The target is a DUF2344 domain-containing protein.

Target sequence: MARGYLLTVRAAGRTVQRERFDTLEGALDALQARGLGFAEAPSTGTVSAPLMRDFDPVQQVRARLELKGPGRVRAGVDVRGDGSAEAYTGRVRRRLVQLAPGESAWSGLRRVLDP

Starting nanobody, numbered sequentially along the chain: EVQLVESGGGLVQPGGSLRLSCAASGFDFKYFAMSWVRQAPGKGLEWIGWIFPSGSAEYNPSLKSLVTISRDNSKNTLYLQMNSLRAEDTATYYCATSDGGASNYHFKYWGQGTTVTVSS

The two are predicted to dock like this:
Amino acid sequence: MARGYLLTVRAAGRTVQRERFDTLEGALDALQARGLGFAEAPSTGTVSAPLMRDFDPVQQVRARLELKGPGRVRAGVDVRGDGSAEAYTGRVRRRLVQLAPGESAWSGLRRVLDP
Amino acid sequence: EVQLVESGGGLVQPGGSLRLSCAASGFDFKYFAMSWVRQAPGKGLEWIGWIFPSGSAEYNPSLKSLVTISRDNSKNTLYLQMNSLRAEDTATYYCATSDGGASNYHFKYWGQGTTVTVSS
Repeated sequence: MARGYLLTVRAAGRTVQRERFDTLEGALDALQARGLGFAEAPSTGTVSAPLMRDFDPVQQVRARLELKGPGRVRAGVDVRGDGSAEAYTGRVRRRLVQLAPGESAWSGLRRVLDP
Repeated sequence: EVQLVESGGGLVQPGGSLRLSCAASGFDFKYFAMSWVRQAPGKGLEWIGWIFPSGSAEYNPSLKSLVTISRDNSKNTLYLQMNSLRAEDTATYYCATSDGGASNYHFKYWGQGTTVTVSS
């Protein structure tokens, strides 16, 4: 019985990585590890500098990490140009994950997907 | 309020072993990746490793033969097992919530630390 999870990482407008996982926990671990790598990327004076970009700052993401799972589950995290992260569920109508006090996008996403 | 309290530090002889604990409260521990970090006297911060909610851990390559990180989500407790200790492992050891990766110290919450002294 296939119960796999697919993690897709997109950066610079293209897919840079796809990974499959047998468990939700493993997929979320990888999602966080990959996303934190993009959030931590060194930047000298270009992080959160919308005036240096031709596009709307809120539309620009450094990386998008998408999770597909059983039952048509869709969720993910966008890592923005300033290194901040934003978690969501859904595909077409994305719903922002509401964070509890102390949570990050990563811990909040785990809470909503595996209560 | 988020609290992290380390314990288990003390004096140990070279070649000895020590287990540190970190009691967490004020947040839902089971959803958080956690880290251990240390600071030797007069030195900067050195990341030891982190552990995901699943129990899967990653380590600083220079320390991976020395340490094992584990967690008990039912007890809101993080552990650091250290073996074959050397004088250079003398440091204050901190636990922290991890928002950063191995190369950056983006720790939103962390404790007061527990001191380990390795001396003959």

All structures and effects on binding described here are computed predictions, not measurements.

Problem: In the starting nanobody, the first reference, F32 in CDR1 rests against target G102, E103 and S107, and D99 in CDR3 meets target S104. Would F32->S + D99->A be expected to hurt the binder's grip?

Solution: Yes, predicted binding weakens greatly, and the reference stays. The candidate cannot be placed reliably on the target. Both replacements trim side chains facing the same patch, which may leave it unsupported, but their effects cannot be separated.

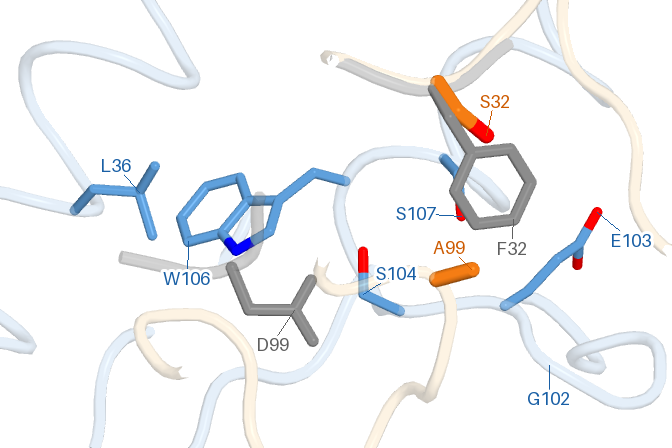
F32->S + D99->A laid onto the reference pose near target G102, E103, S104 and S107, with old side chains gray, new ones orange and target residues blue. Each close-up shows one of several predicted models, with close polar atoms joined by dashes; the text goes by what most predictions agree on, which may be fewer bonds.

Problem: Binder S54 in CDR2 touches target E25 and hydrogen-bonds to target D29. How does S54->G change predicted affinity?

Solution: It probably raises it, and this candidate becomes the reference. The E25 contact goes, but the backbones of binder G54, G55 and S56 now hydrogen-bond to target D29, as does the S56 side chain. Glycine's small size and flexibility likely let the loop curl around the carboxylate.

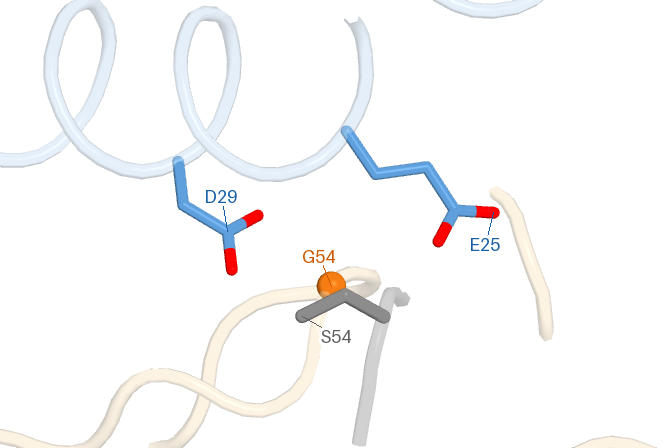
S54->G beside target E25 and D29.

Problem: Binder F52 in CDR2 lies across target D29, Q32, A33 and L36. Does F52->M show enhanced computed affinity over the reference?

Solution: No, it is predicted to be diminished, so F52 stays. Methionine still reaches target D29, Q32 and A33 but loses L36. A slender, flexible chain probably covers this helical surface less well than a flat ring.

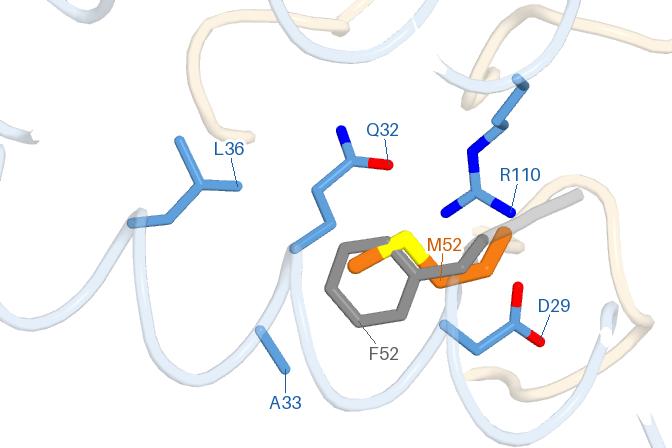
F52->M with target D29, Q32, A33, L36 and R110.

Problem: In the binder's CDR3, G100 grazes target L36 and S103 grazes target E40. How does modelled binding shift, if at all, with G100->A + S103->A?

Solution: The prediction shifts upward, and both replacements are carried forward. Binder A100 still only brushes L36, whereas A103 settles against E40 and hydrogen-bonds to it through the backbone. Binder D99 also gains a backbone hydrogen bond to target W106. The alanines may steady a loop shape that presents its backbone to the target, though neither can be credited alone.

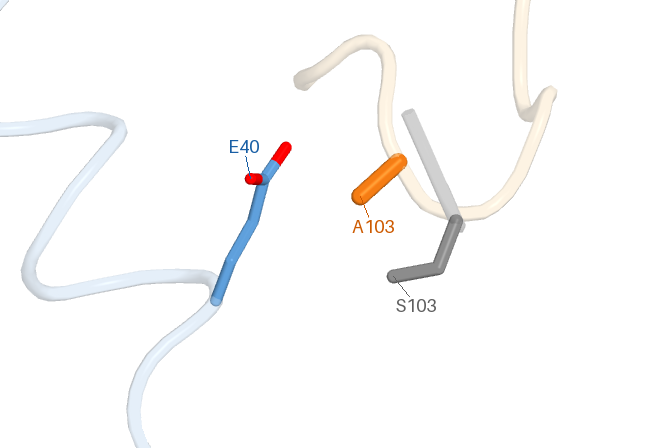
S103->A beside target E40.

Problem: Binder F32 still contacts target G102, E103 and S107. Is the F32->N candidate predicted to bind more tightly than the reference?

Solution: No, predicted binding is essentially unchanged, and the reference keeps F32. Asparagine retains only a faint contact with target S107. Meanwhile, binder K30 gains a salt bridge to target D114, and binder Y31 trades its hydrogen bond to the D114 backbone for close contact and a bond to the side chain. These gains may offset the missing ring.

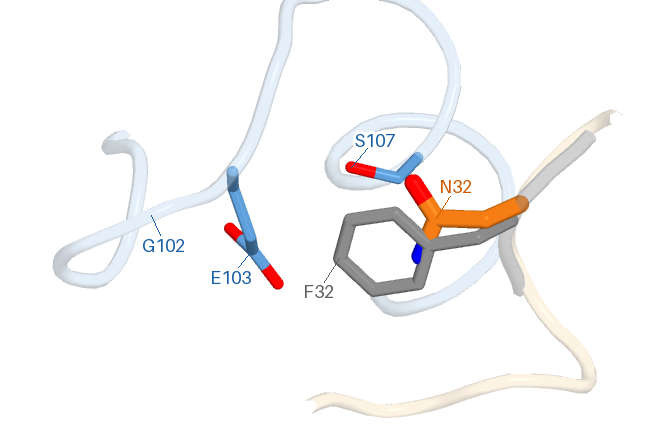
F32->N with target G102, E103 and S107.

Problem: Binder F52 now covers target D29, Q32 and A33. Before F52->D goes on an order sheet, is it expected to hurt binding?

Solution: Yes, predicted binding suffers badly, and the reference stands. No dependable bound arrangement emerges. Aspartate removes the broad nonpolar face and would put a negative charge beside target D29, so lost packing and repulsion are both plausible causes.

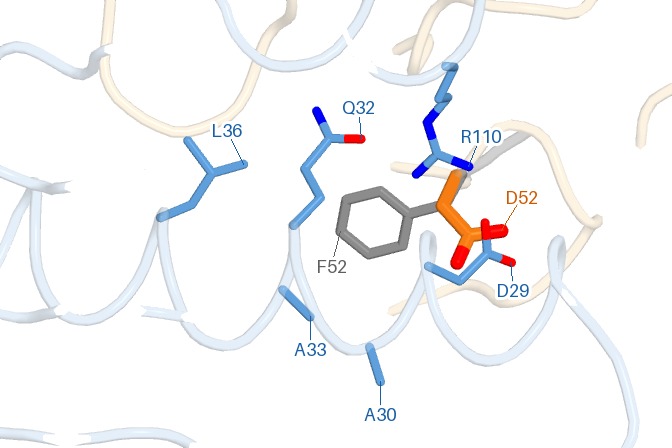
F52->D laid onto the reference pose near target D29, Q32, A33 and L36.

Problem: Binder Y31 in CDR1 lies along target S107, R110 and R111 and hydrogen-bonds to the backbone of target D114. Binder A103 holds target E40 through packing and a backbone hydrogen bond. Would Y31->D + A103->G hurt the modelled grip?

Solution: Yes, binding is predicted to weaken sharply, and neither replacement is kept. Binder D31 reaches target S107 and R110 but not R111 or D114, and binder G103 hardly meets E40. Binder D99 also loses its hydrogen bonds to target S104 and W106. An acid might seem suited to the arginines, but its short reach, a looser CDR3, or both probably outweigh any attraction.

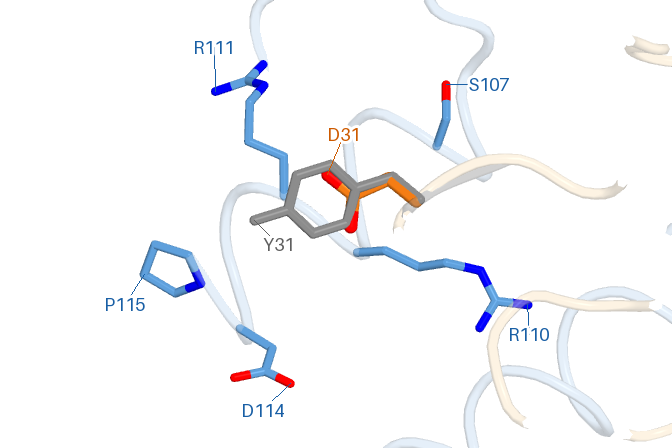
Y31->D with target S107, R110, R111 and D114.

Problem: Binder Y31 contacts target S107, R110, R111 and D114, while binder F52 sits on target D29, Q32 and A33. How does Y31->D + F52->Y change predicted affinity?

Solution: It probably lowers it a great deal, so the reference is unchanged. The pose is too uncertain to assign contacts. Aspartate gives up tyrosine's reach at position 31, and the added hydroxyl at position 52 may fit poorly, but this pair does not show whether Y52 alone is tolerated.

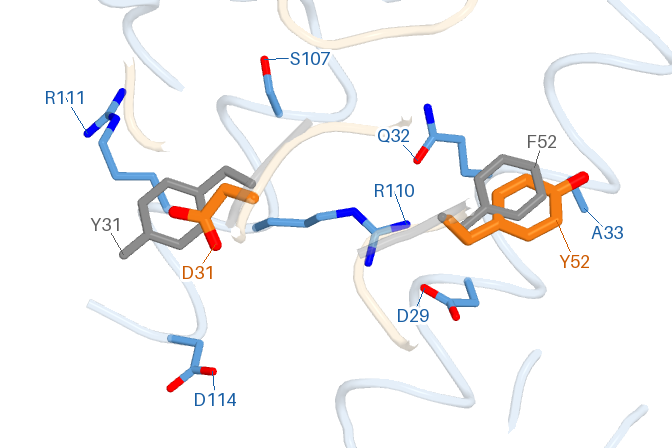
Y31->D + F52->Y laid onto the reference pose near target D29, Q32, A33, S107, R110, R111 and D114.

Problem: The ring of binder F32 leans on target G102, E103 and S107, where a loop leads into a helix. Does F32->W show enhanced computed affinity over the reference?

Solution: Yes, it is predicted to be enhanced, making this the new reference. Binder W32 covers target E103, S104 and S107, while binder D99 lets go of S104. Binder Y109 gains a hydrogen bond to the target G102 backbone, and the backbone of binder S98 gains one to target Q32. Binder Y31 now presses against target D114 and gives up the bond to its backbone. Since asparagine roughly matches phenylalanine here, the benefit likely comes from the larger indole and the adjustments around it, more than from aromaticity alone.

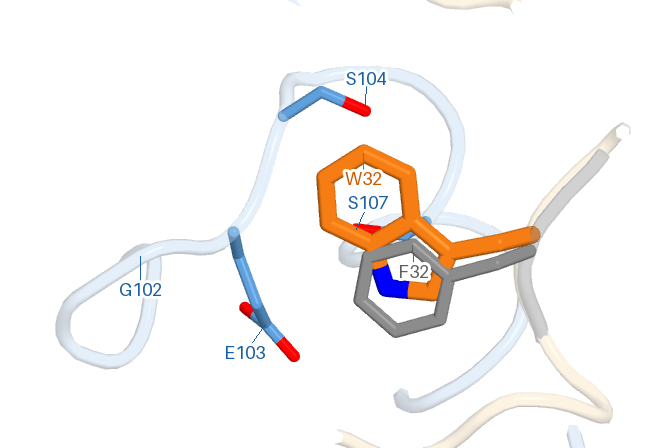
F32->W with target G102, E103, S104 and S107.

Problem: Binder F52 rests on target D29, Q32 and A33, and binder A102 in CDR3 skims target E40. How does modelled binding shift, if at all, with F52->I + A102->S?

Solution: The prediction shifts far downward, and both replacements are dropped. There is no trustworthy pose to inspect. Branched isoleucine may fail to reproduce the ring's flat surface, and serine may disturb CDR3, but the share of each is unknown.

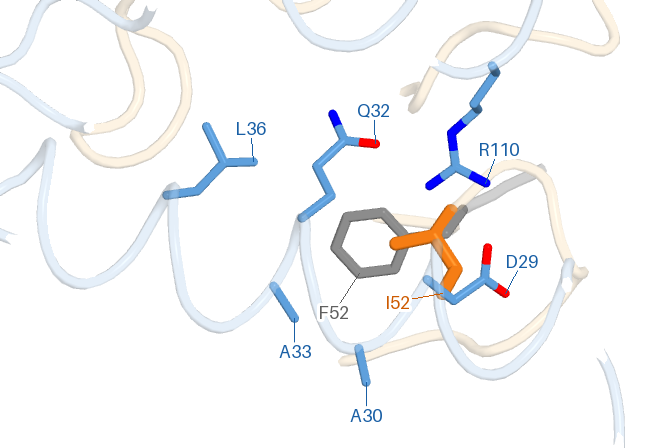
F52->I laid onto the reference pose near target D29, Q32, A33 and L36.

Problem: Binder P53 in CDR2 touches target R110, and binder S98 in CDR3 makes a backbone hydrogen bond to target Q32. Is P53->N + S98->L predicted to bind more tightly than the reference?

Solution: No, predicted binding is much weaker, and the reference holds. The candidate's placement is uncertain. Losing proline could relax the CDR2 turn, and bulky leucine could crowd the base of CDR3; either or both may be responsible.

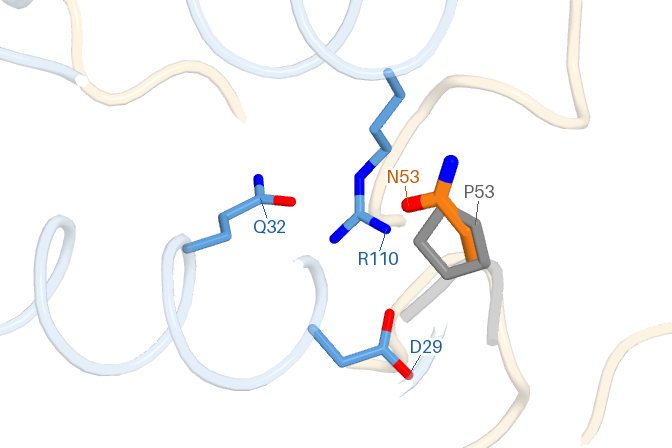
P53->N with target D29, Q32 and R110.

Problem: Binder A102 makes only glancing contact with target E40. Before A102->G is ordered, is it expected to hurt binding?

Solution: Yes, predicted binding suffers greatly, so alanine stays. The glycine grazes E40 just as lightly, so its own contacts do not explain the drop. Elsewhere, backbone hydrogen bonds from binder S98 to target Q32 and from binder A103 to target E40 disappear, and binder W32 moves from target S104 toward target G102. A new salt bridge from binder K30 to target D114 and a hydrogen bond from binder K108 to the target G102 backbone do not compensate. Alanine probably helps hold CDR3 in shape.

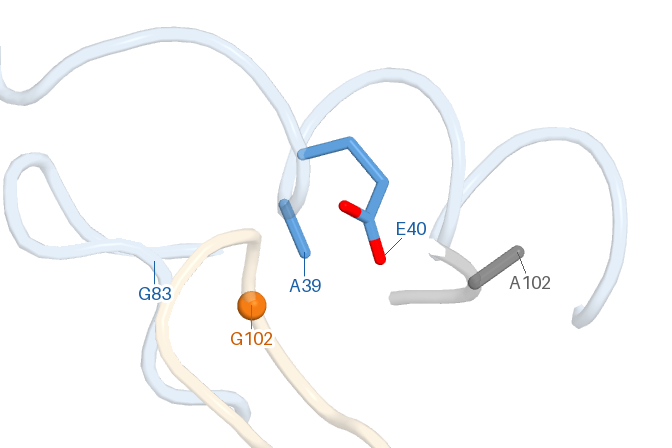
A102->G near target A39, E40 and G83, with the reference binder laid onto the candidate's pose.

Problem: Binder Y31 stretches across target S107, R110, R111 and D114 and hydrogen-bonds to D114. Would Y31->A hurt the modelled grip?

Solution: Yes, binding is predicted to weaken severely, and Y31 is retained. Alanine only brushes target S107 and R110. Binder W32 loses target S104, and binder S98 and A103 lose their backbone hydrogen bonds. Binder E58 gains a salt bridge to target R34 and binder D99 regains target S104, but these fall short. The tyrosine appears to be an anchor that also positions the rest of the interface.

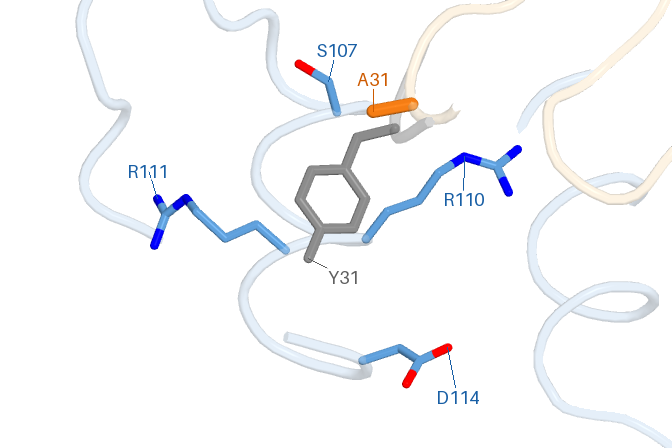
Y31->A with target S107, R110, R111 and D114.

Problem: Binder Y31 engages target S107, R110, R111 and D114, and binder F52 engages target D29, Q32 and A33. How does Y31->Q + F52->N change predicted affinity?

Solution: It probably lowers it steeply, and the reference remains. No convincing complex is obtained. Amides can form hydrogen bonds, but they likely cannot replace the broad surfaces that these rings lay against the target's helices.

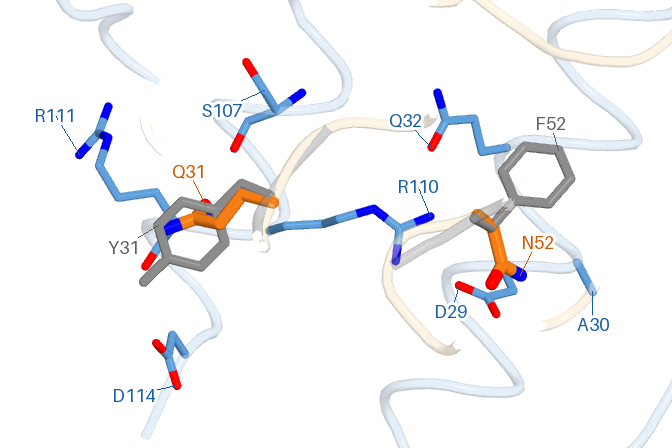
Y31->Q + F52->N laid onto the reference pose near target D29, Q32, S107, R110, R111 and D114.

Problem: Binder P53 abuts target R110, and the backbone of binder G54 hydrogen-bonds to target D29. How does modelled binding shift, if at all, with P53->K + G54->H?

Solution: The prediction shifts strongly downward, and neither replacement is adopted. The new contacts cannot be read with confidence. Lysine would bring positive charge near target R110, and replacing both proline and glycine may distort the turn around target D29.

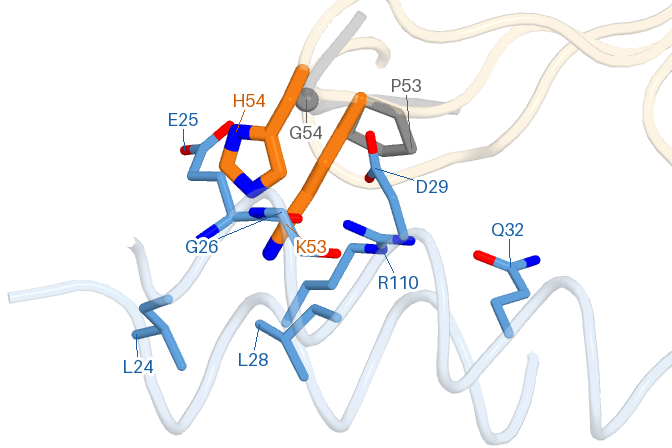
P53->K + G54->H laid onto the reference pose near target E25, D29, Q32 and R110.

Problem: Binder G54 joins G55 and S56 in offering backbone hydrogen bonds to target D29. Is G54->H alone predicted to bind more tightly than the reference?

Solution: No, predicted binding is weaker, and G54 stays. Histidine keeps the backbone bond and adds contact with target E25, but binder S56 loses its backbone bond and packing with D29. Binder Y31 also loses its packing with target D114 while gaining a bond to that residue's backbone. As with serine, a side chain here probably keeps the loop from closing fully. The drop is smaller than with P53->K included, suggesting that lysine adds its own cost.

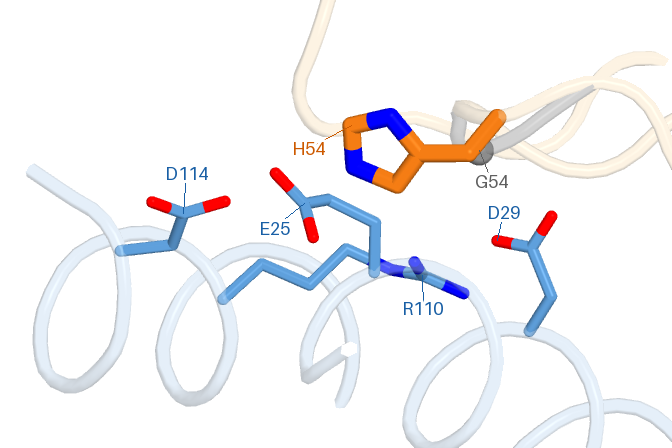
G54->H with target E25, D29, R110 and D114.

The best design overall carries F32->W + S54->G + G100->A + S103->A. It is predicted to bind far better than the start, with a confidently modelled interface.

Final sequence: EVQLVESGGGLVQPGGSLRLSCAASGFDFKYWAMSWVRQAPGKGLEWIGWIFPGGSAEYNPSLKSLVTISRDNSKNTLYLQMNSLRAEDTATYYCATSDAGAANYHFKYWGQGTTVTVSS

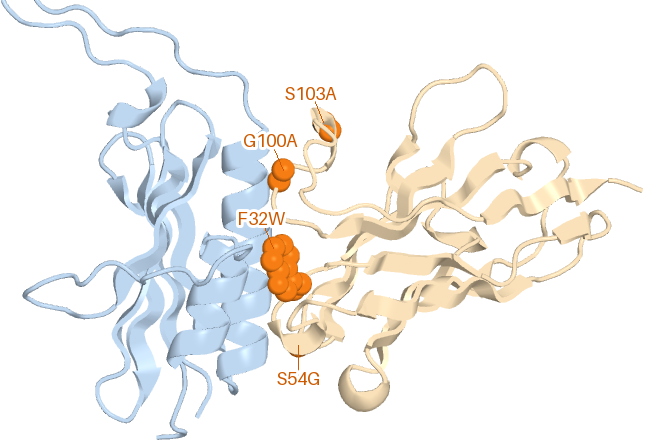
The whole final complex, with the target pale blue, the binder pale orange and side chains that differ from the start as orange spheres.

The predictions favor a binder that lays aromatic side chains against this target's helices. Tyrosine at binder position 31 spans target S107, R110, R111 and D114, tryptophan at 32 covers target E103, S104 and S107, and phenylalanine at 52 covers target D29, Q32 and A33. Binder W50 on target L36 and binder K108 and Y109 at target G102 add to the interface, though no candidate varies them.

They also favor loops shaped to meet the target's acids with backbone hydrogen bonds: glycine at binder position 54 for target D29, and alanine at binder position 102, together with the alanine pair at 100 and 103, for target E40. Keeping binder P53 and S98 is prudent, although they are replaced only in combinations. The replacements to avoid are those that shrink binder Y31, exchange the F52 ring for a flexible or acidic chain, add a side chain at 54, or put glycine at 102.